# Editing a nanobody against a HicB-like antitoxin

A lysine sits on a loop of the target, right beside a histidine, offering a binder a positive charge at its tip and a hydrocarbon stem to lean on. Nearby, strands present backbone hydrogen-bonding groups and a hydrophobic patch, while a helix carries glutamates. This surface belongs to a HicB-like antitoxin domain-containing protein from unclassified Betaproteobacteria, and the binder is a 117-residue nanobody.

Target sequence: MDRPVVSLTAVFLKGKHGGYVGFVEELPNVNSQGQTIDEARDNLQRLAAVVFEEERAQSAELLEGKDVVREQFQVEIPRA

Starting nanobody: QVQLVESGGGLVQSGDSLRLSCTASGRIYSFAYVGWYRQAPGKRRELVADIDNQGNAYYADSVKGRFTISRDNTKDTVYLQMNSLKPEDTAVYYCNAYSPRYDVNYWGKGTQVTVSS

The two are predicted to dock like this:
């Protein structure tokens, strides 16, 4: 079964010390850097995946011992 | 409500080493740059060192080769290892974190570093 894919909006701007900073408009606090936009994009994709995993792990830790219900759901993201 | 708490400052002699720590109340990977500025009496606050999410470090010329910045995402902490300290390094050292998504700089309250001859 293929991994789920979500379409998000990456924004790139010049970095403080050269190169580029990338962030995801839809995900607060996901950032990366690269010497080129291509490099920043690749790093941003990799970091975003790590952040999903880290946030899930943190959630599981915080919810340990609580009686919760988990379910999959989908949301349509409005176009800009 | 991002809080940055510095520690590790103090009074040392010229040539000594000191390690500063800055712990964030949130995850430090949320910031594009985390690092250290310093301000000596009567001077402007100046960048000492910062480090980005890729681990690329930047240093002011006055501290290159003597100071090393590093980060530990598992502890949400950034470190400044200060070697071969000089009286000219005497200042209040401020932790700084920058969020490009919100275009905001966050600042700690600062920690005093004093280097006597």
């Amino acid at each position: 079964m293929d991994r789920p894919v979500v379409s998000l909006t990456a924004v790139f701007l010049k970095g403080k010390h050269g190169g580029y900073v990338g962030f995801v408009e839809e995900l607060p606090n996901v950032n990366s850097q690269g010497q080129t936009i291509d490099e920043a994009r690749d790093n941003l994709q990799r970091l975003a995946a790590v952040v999903f995993e880290e946030e899930r792990a943190q959630s599981a830790e915080l919810l340990e011992g609580k009686d919760v219900v988990r379910e999959q759901f989908q949301v349509e993201i409005p176009r800009a | 409500q991002v809080q940055l708490v510095e520690s590790g400052g103090g009074l040392v002699q010229s040539g000594d080493s000191l390690r500063l720590s800055c712990t964030a109340s949130g995850r430090i990977y949320s910031f594009a740059y985390v690092g250290w500025y310093r301000q000596a009496p009567g001077k402007r606050r100046e960048l000492v060192a910062d480090i980005d999410n890729q681990g690329n470090a930047y240093y002011a010329d006055s501290v290159k080769g003597r100071f090393t910045i590093s980060r530990d995402n598992t502890k949400d902490t950034v470190y400044l290892q200060m070697n071969s300290l000089k009286p000219e390094d005497t200042a209040v050292y401020y932790c700084n974190a920058y969020s490009p998504r919100y275009d905001v700089n966050y600042w700690g309250k600062g920690t005093q570093v004093t280097v006597s001859s």

Every structure and outcome here is a computational prediction, untested by experiment. Residues are numbered sequentially along each chain, without an antibody numbering scheme. Each variant is made from and compared with the parent sequence, meaning the best design so far.

## Variant 1: D50N/S99G

D50N/S99G underperforms the parent sequence by a wide margin in silico. In the parent, Asp50 in the nanobody's second binding loop, CDR2, forms a salt bridge with target Lys16 and hydrogen-bonds to target His17. Ser99 in CDR3 has no lasting contact. The variant cannot be placed reliably on the target. Losing the negative charge is a plausible cause, though glycine could also loosen CDR3.

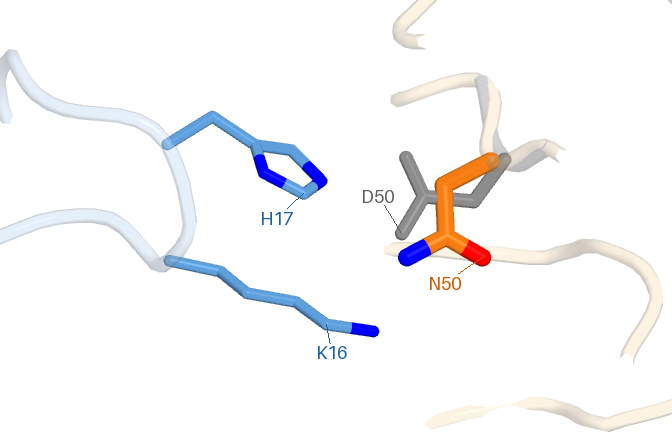
D50N laid onto the parent's pose, with the old side chain gray, the new one orange, and target Lys16 and His17 blue. These views use one predicted model apiece and draw its polar contacts as dashes; the text follows the consensus of the predictions, so the two can differ.

## Variant 2: Q54E

Q54E performs about level with the parent sequence. Gln54 in CDR2 rests against target Gln33 and Asn43, hydrogen-bonding to the latter. Glutamate still touches Asn43 but trades the other contacts for a salt bridge with target Arg46. The exchange appears even, and the edit is not kept.

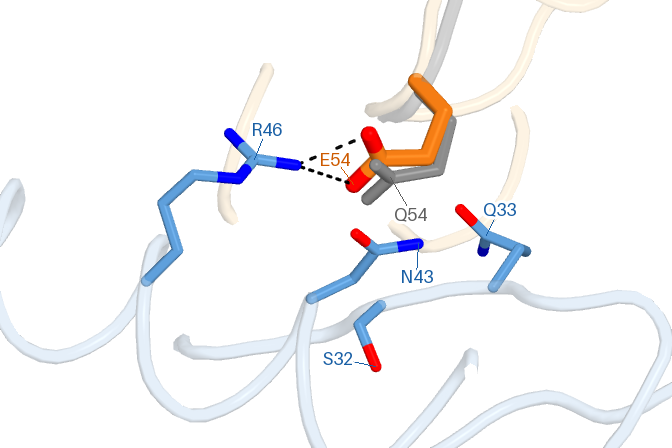
Q54E beside target Ser32, Gln33, Asn43 and Arg46.

## Variant 3: A32V/D50N

With A32V/D50N, the design heavily underperforms in silico. Ala32 in CDR1 normally hydrogen-bonds through its backbone to target Gln33, but no dependable binding pose emerges here. Branched valine might crowd that spot, while D50N again removes the charge facing target Lys16.

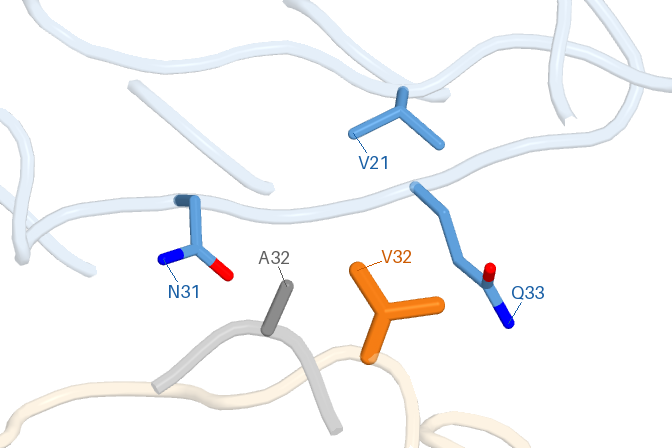
A32V with target Val21, Asn31 and Gln33.

## Variant 4: Y33F/P100L

Y33F/P100L also underperforms severely in silico, and its placement is uncertain. The parent's Tyr33 in CDR1 lies against target Lys16, His17 and Val21 and hydrogen-bonds to the Lys16 backbone. Pro100 in CDR3 sits on target Val21, Phe23 and Asn31. Phenylalanine lacks the hydroxyl for that bond and leucine is bulkier than proline, so either edit could be responsible.

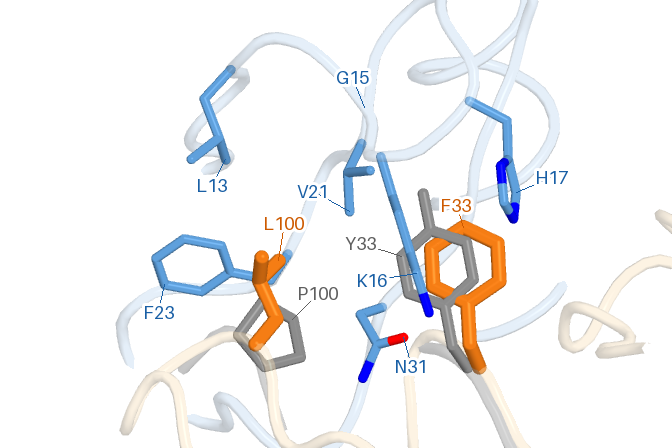
Y33F/P100L among target residues including Lys16, His17, Val21 and Phe23.

## Variant 5: R27K

R27K leaves computed performance essentially unchanged. Arg27 in CDR1 hydrogen-bonds to target Gln58, whereas lysine pairs with Glu54 on the same helix. Meanwhile, binder Tyr29 loses its hydrogen bond to target Glu55. Gains and losses seem to cancel, and Arg27 stays.

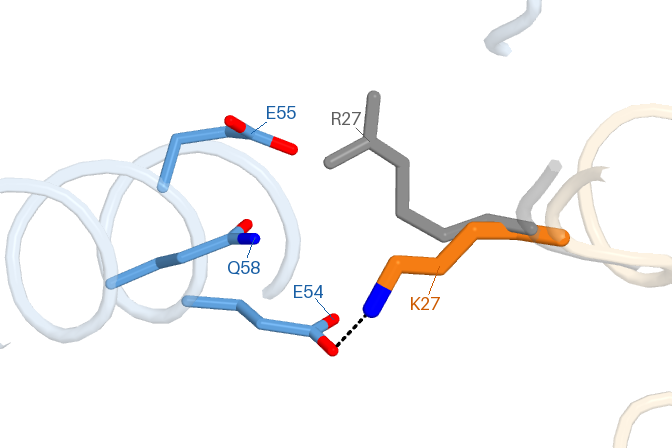
R27K facing target Glu54, Glu55 and Gln58.

## Variant 6: N53Q/P100S

In silico, N53Q/P100S greatly underperforms the parent sequence. Asn53 in CDR2 hydrogen-bonds to the backbone of target Asn31 and uses its own backbone to bond to target Gln33. Glutamine may be too long for this arrangement, and serine offers the hydrophobic patch less than Pro100 does. Without a trustworthy pose, both explanations remain guesses.

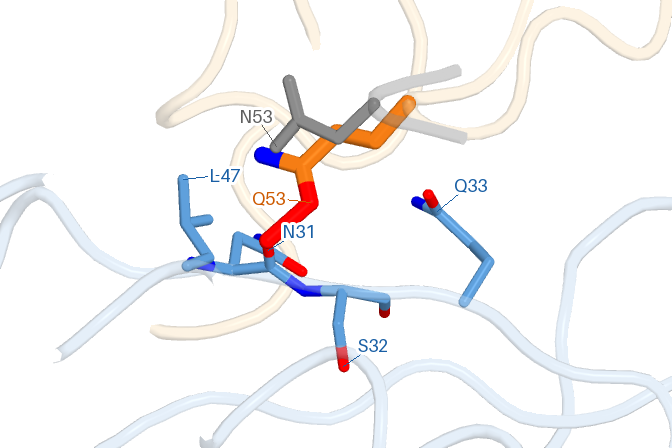
N53Q near target Asn31, Ser32, Gln33 and Leu47.

## Variant 7: Y33W/Y58D

Y33W/Y58D underperforms sharply in silico, yielding no convincing complex. Both original tyrosines, in CDR1 and CDR2 respectively, touch target His17. Tryptophan may not fit the space that binder Tyr33 occupies, and aspartate at position 58 removes an aromatic surface from beside the histidine.

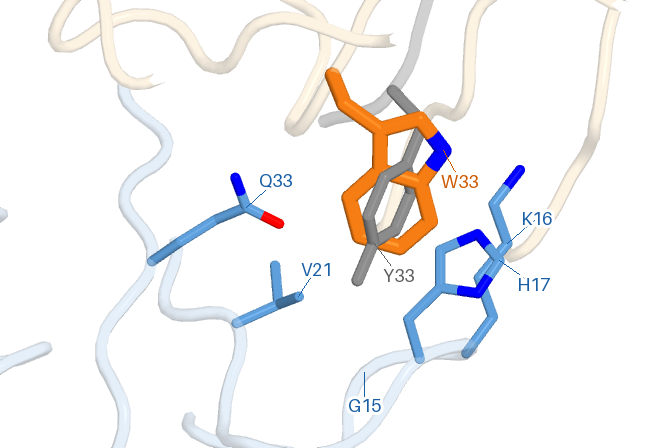
Y33W with target Gly15, Lys16, His17, Val21 and Gln33.

## Variant 8: Q54E/N105D

Q54E/N105D roughly ties with the parent sequence and is set aside. Binder Glu54 again swaps a hydrogen bond to target Asn43 for a salt bridge with target Arg46. Position 105 in CDR3 makes no persistent contact as either residue. Binder Arg101 gains contact with target Pro28, to no evident benefit.

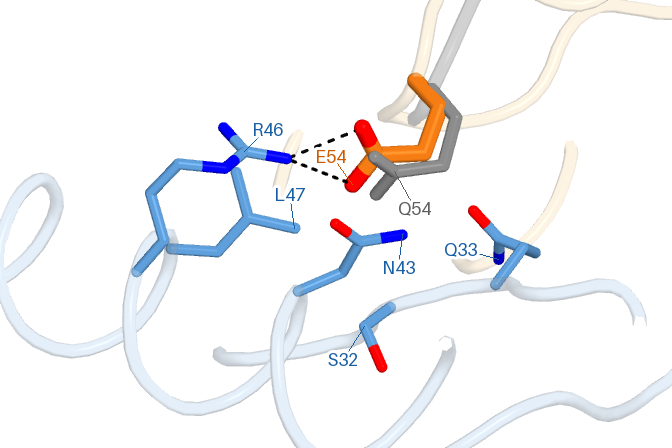
Q54E among target Gln33, Asn43, Arg46 and Leu47.

## Variant 9: D50P

On its own, D50P drastically underperforms in silico, leaving the binding pose unresolved. Proline can supply neither Asp50's salt bridge to target Lys16 nor its hydrogen bond to target His17. This isolates position 50 as sensitive, although proline may also distort the nanobody's backbone.

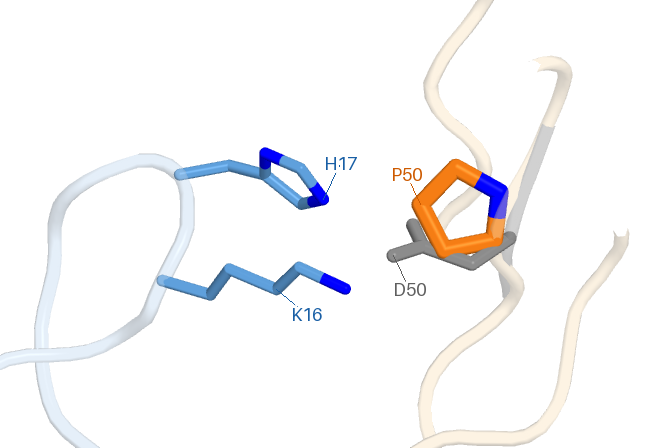
D50P laid onto the parent's pose beside target Lys16 and His17.

## Variant 10: R27N/D50H

R27N/D50H underperforms by a long way in silico, with no reliable pose to inspect. Asparagine has less reach than binder Arg27 toward target Gln58. Histidine, larger than aspartate and mostly neutral, is probably a poor partner for target Lys16.

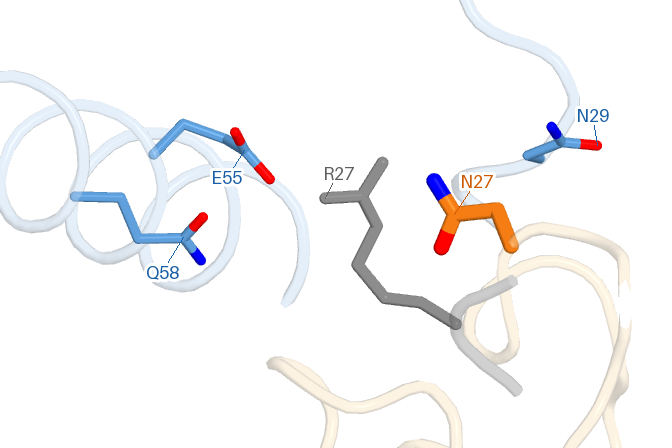
R27N with target Asn29, Glu55 and Gln58.

## Variant 11: A32Y/Y102F

The A32Y/Y102F variant underperforms the parent sequence in silico. Binder Tyr32 gives up alanine's backbone bond to target Gln33, instead touching target Val21 and Asn31 and bonding to the Ser32 backbone. In CDR3, Phe102 does not maintain tyrosine's contact with target Pro28.

Binder Gln54 gains a bond to the backbone of target Asn31, but binder Tyr29 lets go of target Val51 and Glu55, and binder Ser30 comes off target Asn29. The larger residue may be displacing CDR1, though the two edits cannot be separated.

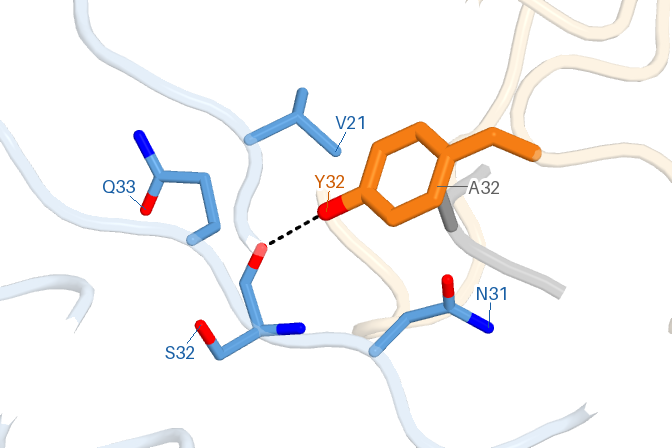
A32Y against target Val21, Asn31, Ser32 and Gln33.

## Variant 12: Y29R/P100V

Y29R/P100V outperforms the parent sequence in silico and takes its place. In CDR1, Arg29 keeps tyrosine's contact with target Val51, replaces the hydrogen bond to target Glu55 with a salt bridge to Glu54, and bonds through its backbone to target Asn31. In CDR3, Val100 stays on target Val21 and Phe23 and reaches Leu13 instead of Asn31.

A positive charge plausibly suits the acidic helix, as a compact nonpolar side chain suits the hydrophobic patch. Neither edit can claim the credit alone, and both carry forward.

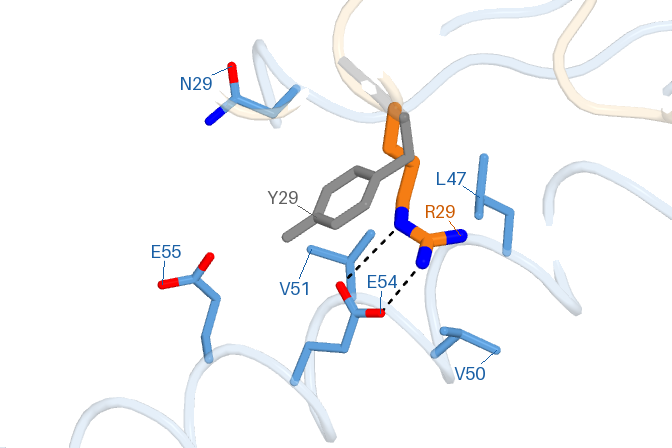
Y29R alongside target residues including Val51, Glu54 and Glu55.

## Variant 13: S30A/N53F

Against the new parent sequence, S30A/N53F strongly underperforms in silico. Binder Asn53 now bonds to both the backbone and side chain of target Asn31, as well as to Gln33. Phenylalanine replaces these bonds with packing against target Val30, Asn31 and Leu47. In CDR1, Ala30 still touches target Asn29 but loses serine's bonds to it and to Asn31. New contacts elsewhere, including a salt bridge from binder Arg27 to target Glu55, apparently cannot compensate.

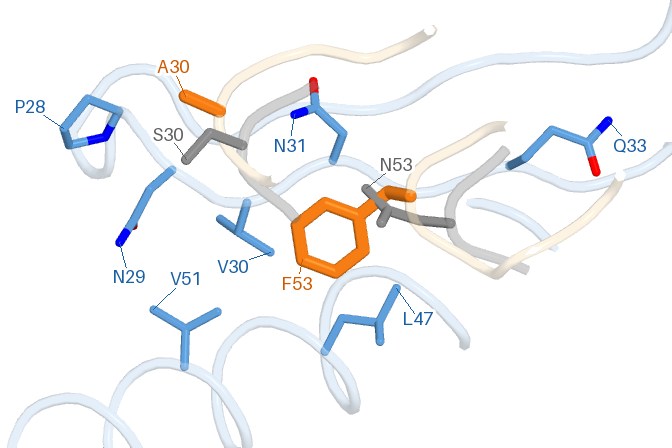
S30A/N53F with target residues including Asn29, Val30, Asn31 and Leu47.

## Variant 14: N53Y

N53Y alone is enough to make the design underperform badly in silico. Tyrosine leans on target Leu47 and makes none of asparagine's hydrogen bonds. Binder Ala32 also loses its bond to target Gln33, while binder Gln54 switches its bond from target Asn43 to the Gln33 backbone. A large ring seems to disrupt the polar network along this strand.

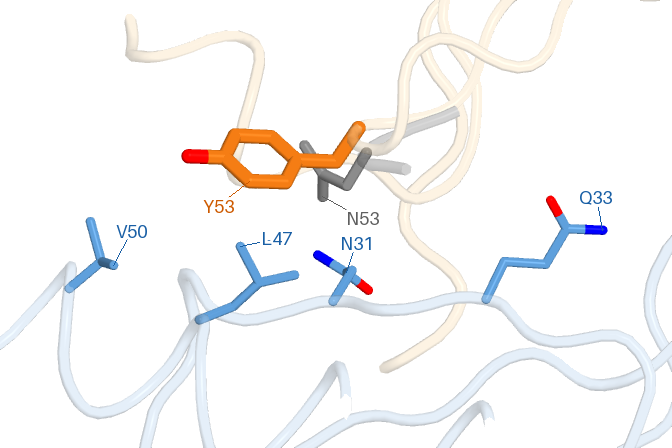
N53Y near target Asn31, Gln33, Leu47 and Val50.

## Variant 15: D50S/Y58R

D50S/Y58R underperforms steeply in silico and finds no credible position on the target. Serine removes the charge that pairs with target Lys16. Arginine replaces the ring resting on target His17 and brings a positive charge that might repel the lysine.

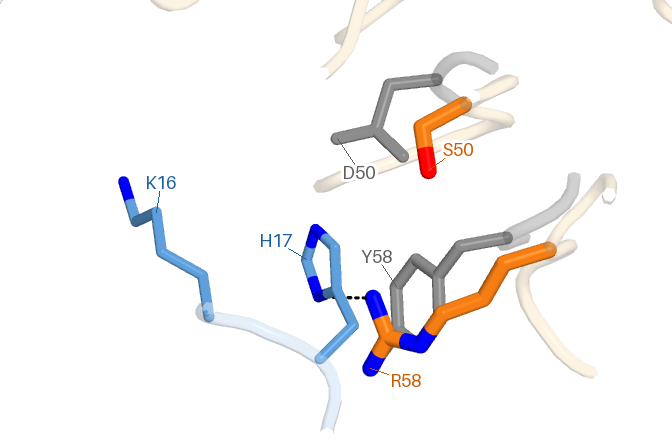
D50S/Y58R beside target Lys16 and His17.

## Variant 16: N53T

With N53T, the variant underperforms by a large margin in silico. Threonine keeps the backbone bond to target Gln33 and adds a side-chain bond to it, but merely touches target Asn31. Binder Arg29 loses its backbone bond to Asn31 too. Being small and polar seems insufficient here without the hydrogen bonds to Asn31.

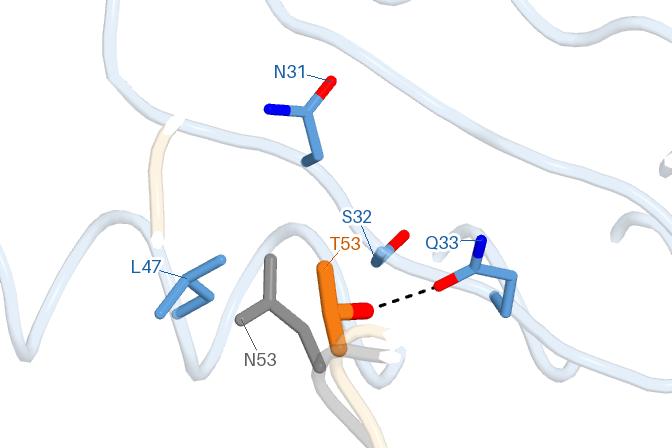
N53T with target Asn31, Ser32, Gln33 and Leu47.

## Variant 17: S30H/N53Y

The pair S30H/N53Y severely underperforms in silico. Binder His30 stays against target Asn29 without serine's hydrogen bonds, and binder Tyr53 again contacts only target Leu47. Binder Gln54 once more trades its bond to target Asn43 for one to the Gln33 backbone. Since N53Y does comparable harm alone, histidine's contribution is unclear.

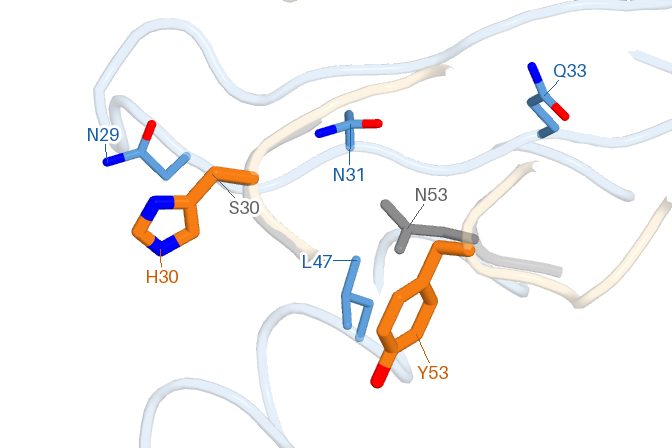
S30H/N53Y among target Asn29, Asn31, Gln33 and Leu47.

## Variant 18: N53T/Y102R

N53T/Y102R greatly underperforms the parent sequence in silico. Binder Thr53 again lacks the bonds to target Asn31, and Arg102 abandons tyrosine's contact with target Pro28. Binder Val100 also leaves target Phe23, and binder Gln54 loses its bond to target Asn43. N53T could account for the result by itself.

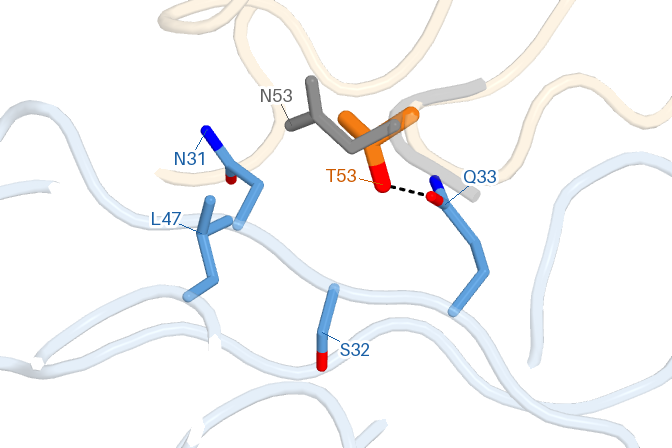
N53T facing target Asn31, Ser32, Gln33 and Leu47.

## Variant 19: R101H

R101H outperforms the parent sequence in silico and is kept. Arg101 in CDR3 lies against target Phe23 and Pro28 and hydrogen-bonds to the Glu25 backbone. Histidine preserves all of this, adding packing against target Glu25 and a bond to the backbone of target Val24. Its compact ring, able to both donate and accept hydrogen bonds, may fit this stretch of backbone more closely.

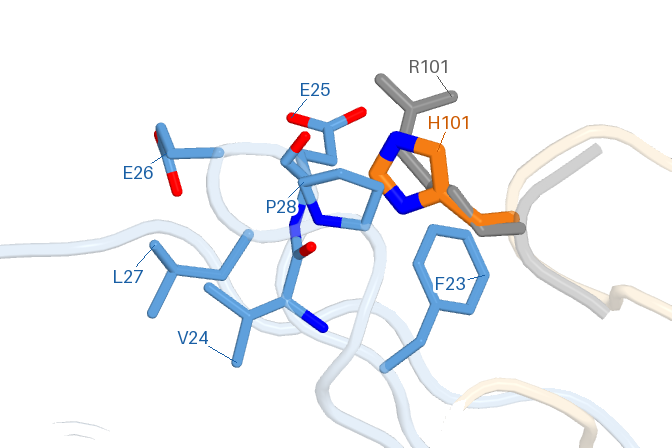
R101H along the target segment from Phe23 to Pro28.

## The final design and what the target favors

The best design is variant 19, carrying Y29R/P100V/R101H. It far outperforms the starting nanobody in silico, although confidence in its predicted interface is only moderate.

Final sequence: QVQLVESGGGLVQSGDSLRLSCTASGRIRSFAYVGWYRQAPGKRRELVADIDNQGNAYYADSVKGRFTISRDNTKDTVYLQMNSLKPEDTAVYYCNAYSVHYDVNYWGKGTQVTVSS

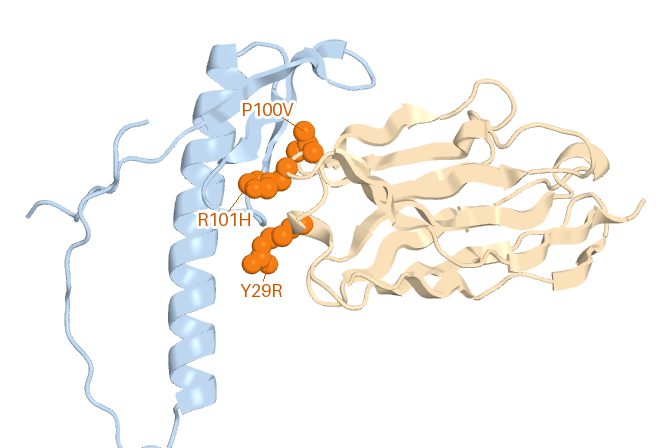
The final complex, with the target pale blue, the nanobody pale orange and the Y29R/P100V/R101H side chains as orange spheres.

The predictions favor keeping two polar anchors in CDR2. Asp50 supplies a negative charge to the target's Lys16 and His17 loop, supported by binder Tyr33, Tyr58 and the framework residue Tyr37. Every variant that replaces Asp50 loses a reliable pose, though only proline is tried alone. Asn53 supplies a short amide that hydrogen-bonds to the target strand at Asn31, and neither tyrosine nor threonine can stand in for it. Small residues at binder positions 30 and 32 appear to suit the same strand, on evidence from paired edits only.

Around these anchors, the predictions favor binder Arg29 near target Glu54 together with binder Val100 on target Val21 and Phe23. They also favor His101 against the target backbone at Val24 and Glu25, with binder Tyr102 retained on target Pro28. Binder positions 27 and 54 are more forgiving, accepting lysine and glutamate respectively, but their new salt bridges bring no computed advantage.

The edits to avoid are those that remove the charge at binder position 50, disturb the tyrosines around it, or exchange Asn53's hydrogen bonds for aromatic bulk. The favored designs leave that core intact and refine the fit in CDR1 and CDR3.